Student: A methionine sits on a helix of this target, beside a strand with an exposed backbone edge. The protein is an acyl dehydratase from Actinomycetota, and the binder is a nanobody, numbered sequentially rather than by an antibody scheme.

The target sequence is: MDARTYRVTRADLVAYAAASGDHNPIHQDEAVALSVGLPGVIAHGMYTLALVARYVDESVGHSGQIAELTAKFTKPVVVPAEGVEVVVEGELTESEGQRVVALTVTCNGEKVLGNPRAVLRA

The starting nanobody is: QLQLVESGGGLVQAGGSMRLSCAASGFSDDTEFGWHRQAPGKQRELVAKILLDDTHEDDSVKGRFTISRDNTKNTVYLQMNSLKVEDTAVYYCAATEGYGGDARIYWGQGTQVTVSS

Backbone model:
């Protein structure tokens, strides 16, 4: 499936915090993020997974196709004041009648998720 | 086997109420559940979530929608009051499991909610 690029901004994270109730300041306040040893403001891990789900829905042409989404959070998505781009690409395969999308998710050329994959509905 | 099955959607008049149900089998008590919605031509968005006794509803629906669950029935609910036409969407139940650096998300098939003027 074609790769897609998603722009992630600090405003997006503020909106996500409001929707999710996760107001941890490492996602909004650079001084706090630096004080706890992070390289800057980072995206919520679940926000990054929402981008992956969006990619799959857009690439297969309609929603409701993902039954299961799994990943390991391996590197933070650092979001500077000007924003950052996250690139998502998937390969759709079929095994024993089950469709699976193996994904690659990168930010600044580095993978940020380990073995991200989506199992699609039969 | 882990399953999420939504029900309770349908047609409702603006200002009305509706309760969505999500039958959640095979999940532990400390699983986080959420309701998401996707309106035509829009992206899926988180509406509400619950973990143990802690609930959160998005600001756009706060005061109108309430998430709850009944562990004896393994069912998660979304009570929707004062419905507006802009609440029209497919509503999906989600379950999130995982700790530390891992995540696993399960999704239901969705239930249509249509709010008419």
């Amino acid at each position: 499936m074609d790769a897609r690029t998603y722009r992630v901004t600090r405003a997006d994270l503020v909106a996500y915090a409001a929707a999710s109730g996760d107001h941890n300041p490492i996602h909004q306040d650079e001084a706090v993020a630096l004080s706890v040893g992070l390289p800057g403001v980072i995206a919520h891990g679940m926000y990054t997974l929402a981008l992956v789900a969006r990619y799959v829905d857009e690439s297969v042409g309609h929603s409701g196709q993902i039954a299961e989404l799994t990943a390991k959070f391996t590197k933070p998505v650092v979001v500077p004041a000007e924003g950052v781009e996250v690139v998502v690409e998937g390969e759709l395969t079929e095994s024993e009648g089950q469709r699976v999308v193996a994904l690659t998710v990168t930010c600044n050329g580095e993978k940020v998720l380990g073995n991200p994959r989506a199992v699609l509905r039969a | 086997q882990l399953q999420l099955v939504e029900s309770g959607g349908g047609l409702v008049q603006a200002g009305g109420s509706m309760r969505l149900s999500c039958a959640a089998s095979g999940f532990s008590d400390d699983t986080e559940f959420g309701w998401h919605r996707q309106a035509p031509g829009k992206q899926r968005e988180l509406v509400a979530k619950i973990l143990l006794d802690d609930t959160h509803e998005d600001d756009s629906v706060k005061g109108r929608f309430t998430i709850s669950r009944d562990n004896t029935k393994n069912t998660v609910y979304l009570q929707m009051n004062s419905l507006k036409v802009e609440d029209t969407a497919v509503y999906y139940c989600a379950a999130t499991e995982g700790y530390g650096g891992d995540a696993r998300i399960y999704w239901g098939q969705g239930t249509q909610v249509t709010v008419s003027s």

Tutor: That is the target's Met46, and the binder's CDR3 pairs with the neighbouring strand. Every structure here is a computed model, and every verdict on binding comes from calculation rather than measurement.

Student: What happens in the first round, with phenylalanine in place of the binder's His56?

Tutor: It ranks worse, so the start remains the working design. This CDR2 histidine hydrogen-bonds to the backbone of the target's Ala18, Ala19 and Gly21. Phenylalanine cannot make those bonds, which may matter, but the variant has no reliable pose to inspect.

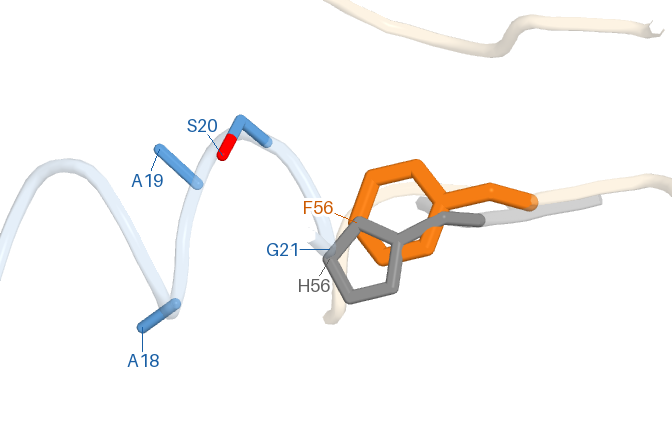
Phenylalanine (orange) in place of His56 (gray), with the target's Ala18, Ala19, Ser20 and Gly21 in blue. In every panel, a dashed line is a polar contact in that particular model; the text follows the consensus of the predictions, so the two can differ.

Student: And isoleucine in place of Gly98, in CDR3?

Tutor: Computed binding goes up, and the replacement is kept. Glycine has no lasting contact with the target, whereas isoleucine rests against Met46. Covering that greasy side chain with another plausibly explains the gain.

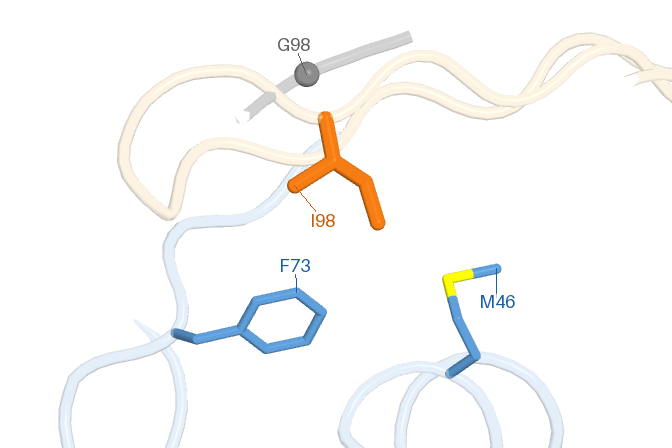
Isoleucine in place of Gly98, with the target's Met46 and Phe73.

Student: What about asparagine in place of Arg104, further along CDR3?

Tutor: That is a far poorer predicted binder, so arginine stays. It lies across the target's Glu68 and Thr70 and forms a salt bridge with Glu68. Short, neutral asparagine probably lacks both the reach and the charge, though this variant cannot be placed with confidence.

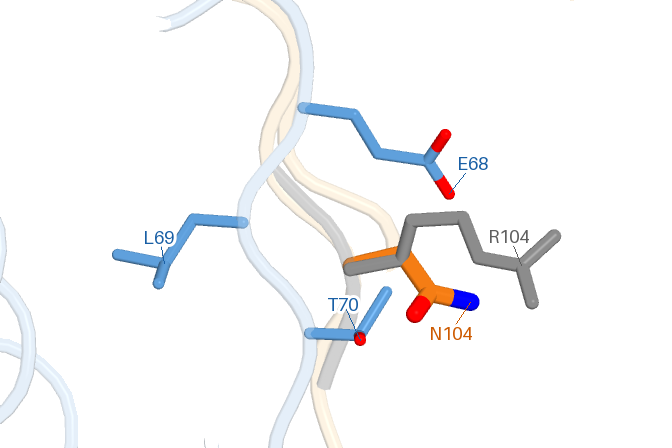
Asparagine in place of Arg104, overlaid on the earlier pose, with the target's Glu68, Leu69 and Thr70.

Student: How does phenylalanine in place of His56 fare together with asparagine in place of Asp102?

Tutor: The pair ranks better, and both enter the working design. Phe56 trades histidine's hydrogen bonds for packing against the target's Ala19, Ser20 and Gly21. In CDR3, Asn102 leans on the target's Lys72, where aspartate makes a salt bridge. The binder also loses Arg44's salt bridge to Asp57, and packing by Lys49 and Asp58. Phenylalanine alone ranks worse in the starting design, but both Ile98 and Asn102 accompany it now, so the credit cannot be assigned.

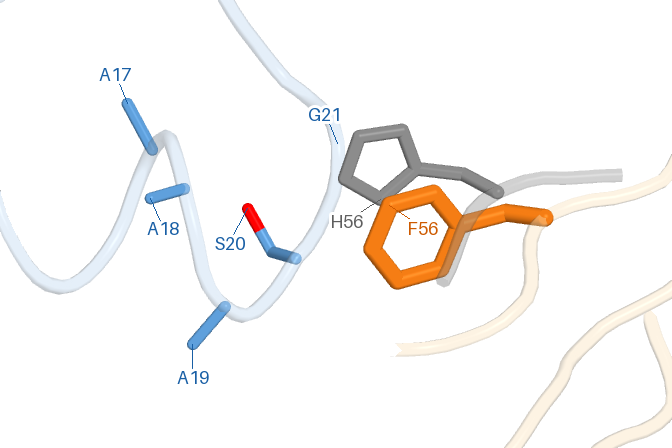
Phenylalanine in place of His56, with the target's Ala17 through Gly21.

Student: What does valine in place of Asp58 do, in CDR2?

Tutor: Predicted affinity is about unchanged, and aspartate stays. Either residue only grazes the target's Ala19, so its chemistry seems to matter little. The binder's Arg104 gains packing against Glu68, to no evident benefit.

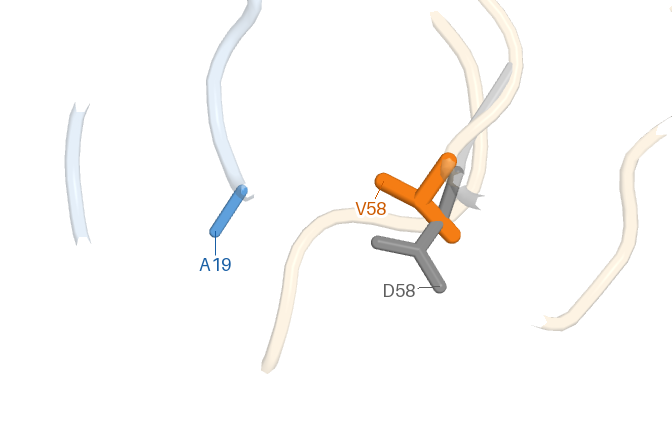
Valine in place of Asp58, with the target's Ala19.

Student: And alanine in place of Ile105, in CDR3?

Tutor: Computed binding drops sharply, and the replacement is discarded. Isoleucine nestles among the target's Met46, Leu49 and Leu69, while its backbone hydrogen-bonds to that of Leu69. The alanine variant yields no trustworthy pose; a methyl group probably covers too little of this hydrophobic patch.

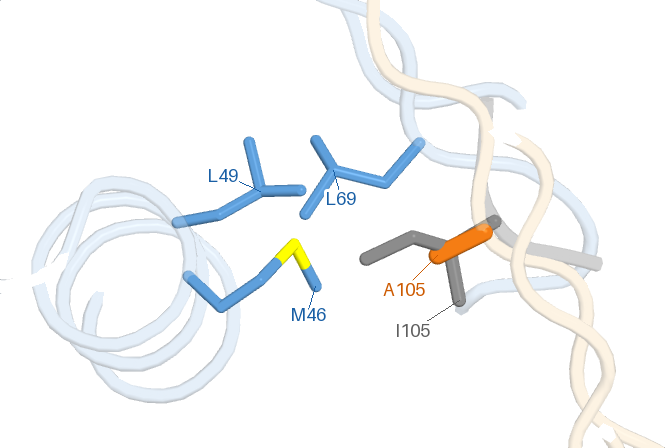
Alanine in place of Ile105, with the target's Met46, Leu49 and Leu69.

Student: What about valine in place of Ile105?

Tutor: It ranks about the same, and the working design keeps isoleucine. Valine holds the backbone bond to Leu69 but loses the close side-chain packing. Those contacts are apparently not all essential, perhaps because valine is still hydrophobic and, like isoleucine, favors a strand conformation.

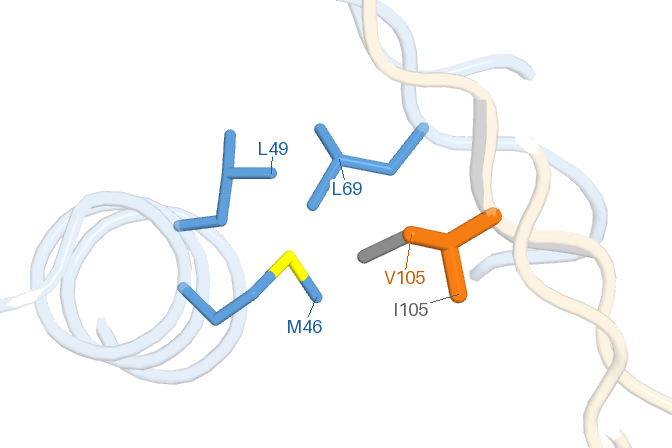
Valine in place of Ile105, with the target's Met46, Leu49 and Leu69.

Student: What comes of leucine in place of the binder's Gly101?

Tutor: Predicted affinity increases, and leucine is carried forward. This CDR3 position keeps its backbone hydrogen bond to the target's Phe73 and now also packs against Lys72 and Phe73, while the binder's Asn102 gives up its packing on Lys72. Leucine likely helps by covering the lysine's hydrocarbon stem, and may also stiffen the loop.

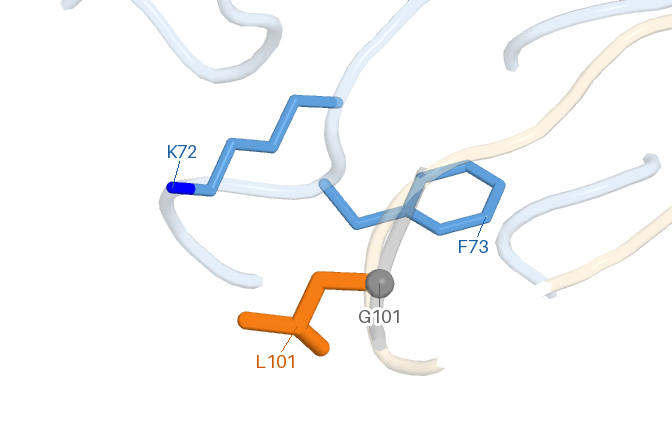
Leucine in place of Gly101, with the target's Lys72 and Phe73.

Student: And arginine in place of Tyr106, at the end of CDR3?

Tutor: This is a better predicted binder and becomes the working design. Both side chains lie against the target's Glu68, but arginine adds a salt bridge, a likely source of the gain. Its neighbours adjust too: framework Trp107 gains packing on the target's Ala53 and Glu68, and Gln109 a backbone hydrogen bond to Gln65, while Ile105 stops packing against Leu69.

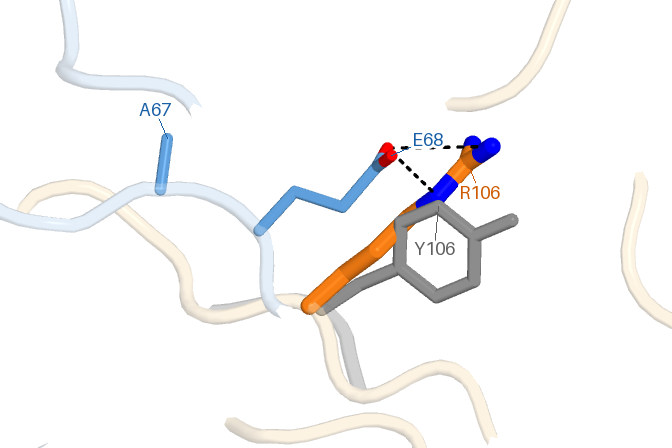
Arginine in place of Tyr106, with the target's Ala67 and Glu68.

Student: How about a round with glutamate in place of Leu101 and tyrosine in place of Ile105?

Tutor: Together they rank far worse, and neither is kept. Glu101 gains a salt bridge to the target's Lys72, and both backbone bonds survive. However, Tyr105 touches Met46 without Leu49, and the binder's Trp107 loses its packing on Ala53, Glu68 and Leu69, though other framework residues gain contacts with the target's Ser63 and Gly64. Tyrosine may be too bulky for the patch, but this round cannot separate the two replacements.

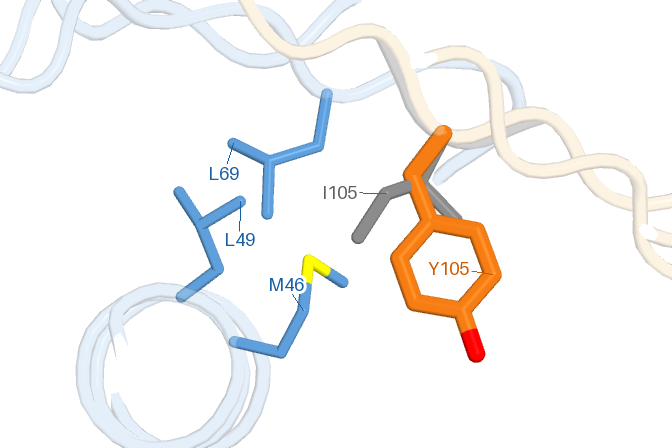
Tyrosine in place of Ile105, with the target's Met46, Leu49 and Leu69.

Student: What about tyrosine in place of Arg104 with proline in place of Arg106?

Tutor: Predicted affinity decreases steeply, so both arginines stay. In the working design, Arg104 lies over the target's Glu68 and Thr70, and Arg106 pairs with the charge of Glu68. The variant has no dependable pose. Removing positive charge could hurt, as could putting proline into a paired strand, and either replacement may be responsible.

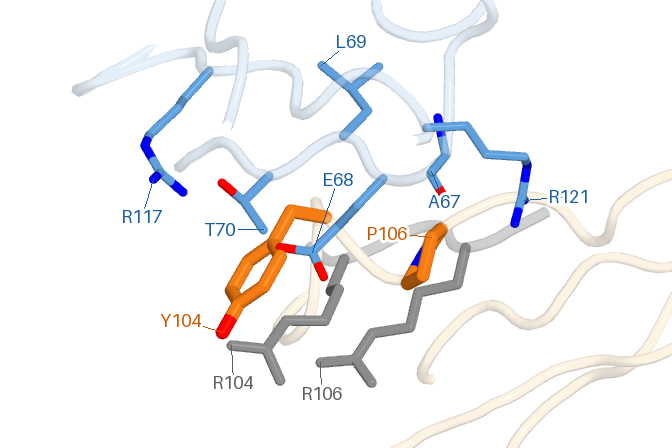
Tyrosine in place of Arg104 and proline in place of Arg106, overlaid on the earlier pose, with the target's Ala67 through Thr70, Arg117 and Arg121.

Student: What does alanine in place of Ile105 do in the present working design?

Tutor: It ranks worse and is set aside. This time there is a pose to read: the backbone bond to the target's Leu69 persists, but packing on Met46 and Leu49 disappears, as does Trp107's contact with Ala53. Since valine is tolerated earlier, alanine may be too small or too poor a strand former.

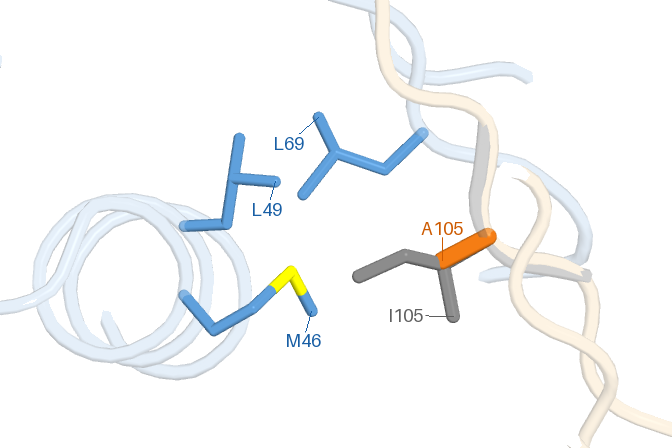
Alanine in place of Ile105, beside the target's Met46, Leu49 and Leu69.

Student: And tyrosine in place of Asn102 with leucine in place of Ala103, both in CDR3?

Tutor: Computed binding goes down, and the pair is dropped. Tyr102 packs on the target's Lys72, and Leu103 adds Met46 and Leu49 to alanine's contacts with Phe73 and the Ala71 backbone. Framework Tyr92 also gains a hydrogen bond to Gln65. Yet the binder's Thr96 loses Met46, Ile105 loses Leu49 and Trp107 loses Ala53. Leucine may be displacing its neighbours, although its effect is not isolated.

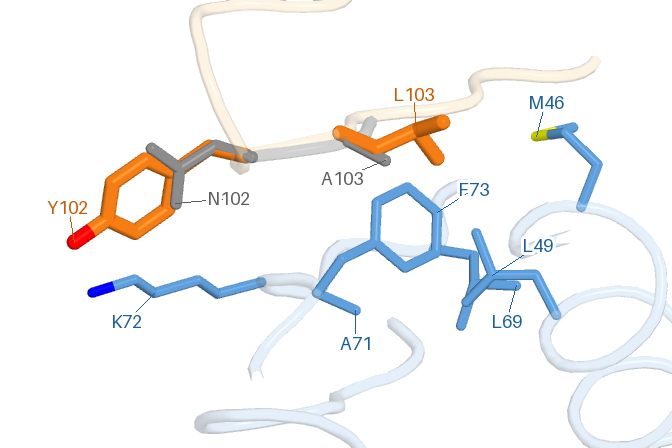
Tyrosine in place of Asn102 and leucine in place of Ala103, with the target's Met46, Leu49, Lys72 and Phe73.

Student: What about serine in place of Asn102?

Tutor: The ranking hardly moves, so asparagine remains. Both small polar residues merely brush the target's Ala71 and Lys72, leaving little to gain or lose.

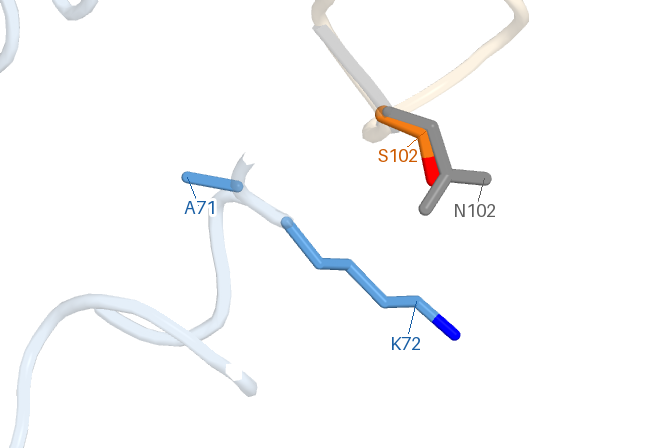
Serine in place of Asn102, with the target's Ala71 and Lys72.

Student: And asparagine in place of Arg106?

Tutor: Computed binding holds roughly level, and arginine is retained. Asparagine still packs on the target's Glu68, with a hydrogen bond instead of the salt bridge. Trp107 loses some packing, and the binder's Gly108 its bond to Arg121, at no clear cost. A polar partner for Glu68 may therefore be enough, even without a charge.

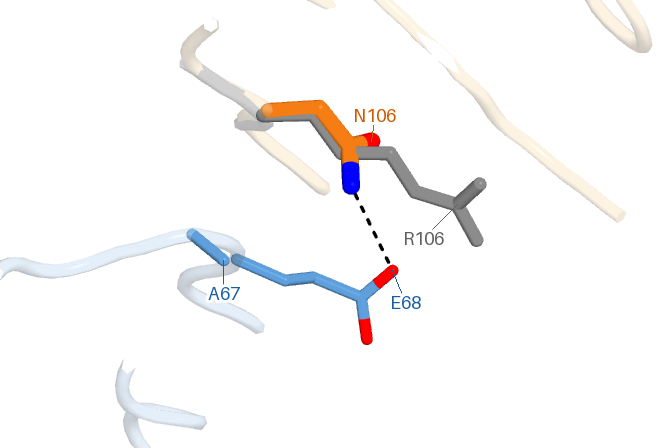
Asparagine in place of Arg106, with the target's Ala67 and Glu68.

Student: How does lysine in place of Ala103 fare?

Tutor: It is a poorer predicted binder, so alanine stays. Lysine keeps the contacts with the target's Ala71 and Phe73 and reaches Met46, but Thr96, Ile105 and Trp107 lose the same packing as in the Leu103 variant. That repetition suggests a long side chain here crowds the interface.

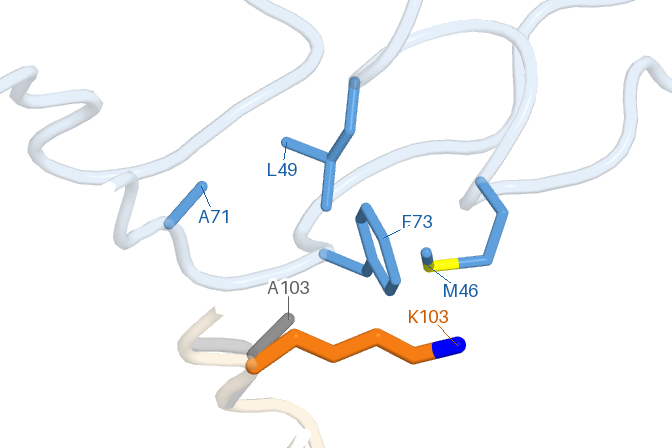
Lysine in place of Ala103, with the target's Met46, Leu49, Ala71 and Phe73.

Student: Which design ranks best overall?

Tutor: The one carrying Phe56, Ile98, Leu101, Asn102 and Arg106. It ranks far better than the start, and its interface is predicted with confidence.

Its sequence is: QLQLVESGGGLVQAGGSMRLSCAASGFSDDTEFGWHRQAPGKQRELVAKILLDDTFEDDSVKGRFTISRDNTKNTVYLQMNSLKVEDTAVYYCAATEIYGLNARIRWGQGTQVTVSS

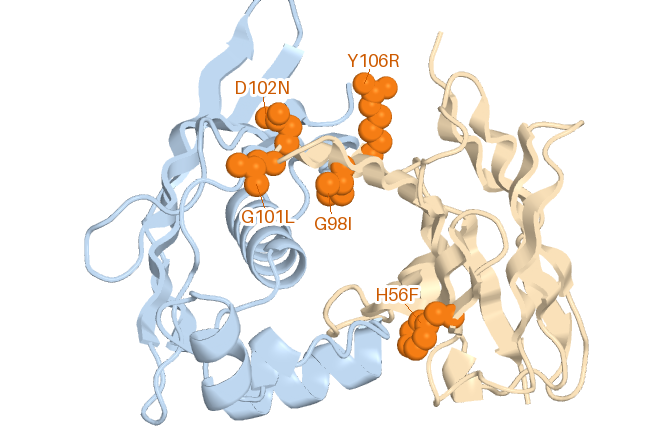
The whole final complex, with the target pale blue, the binder pale orange and side chains that differ from the start as orange spheres.

Student: So what does this target want from a binder?

Tutor: The predictions favor a strand laid along the target's own, with the backbones of binder positions 101, 103, 105 and 107 bonded to Phe73, Ala71, Leu69 and Ala67. Facing the hydrophobic surface, they favor a small alanine at 103 and a branched isoleucine or valine at 105, with Trp107 packed alongside. On the other face, they favor leucine at 101 against Lys72, arginine at 104 over Glu68 and Thr70, and arginine or asparagine at 106 to partner Glu68.

Isoleucine at 98 also improves the ranking, though its Met46 contact is not among those of the final model. Phe56 covers the target's Ala19 through Gly21, but is supported only in combination. Positions 58 and 102 tolerate valine and serine, respectively. The predictions argue against lengthening 103, shrinking 105 to alanine or shortening 104 to asparagine and, less certainly because each comes paired with another replacement, against tyrosine at 105 or proline at 106.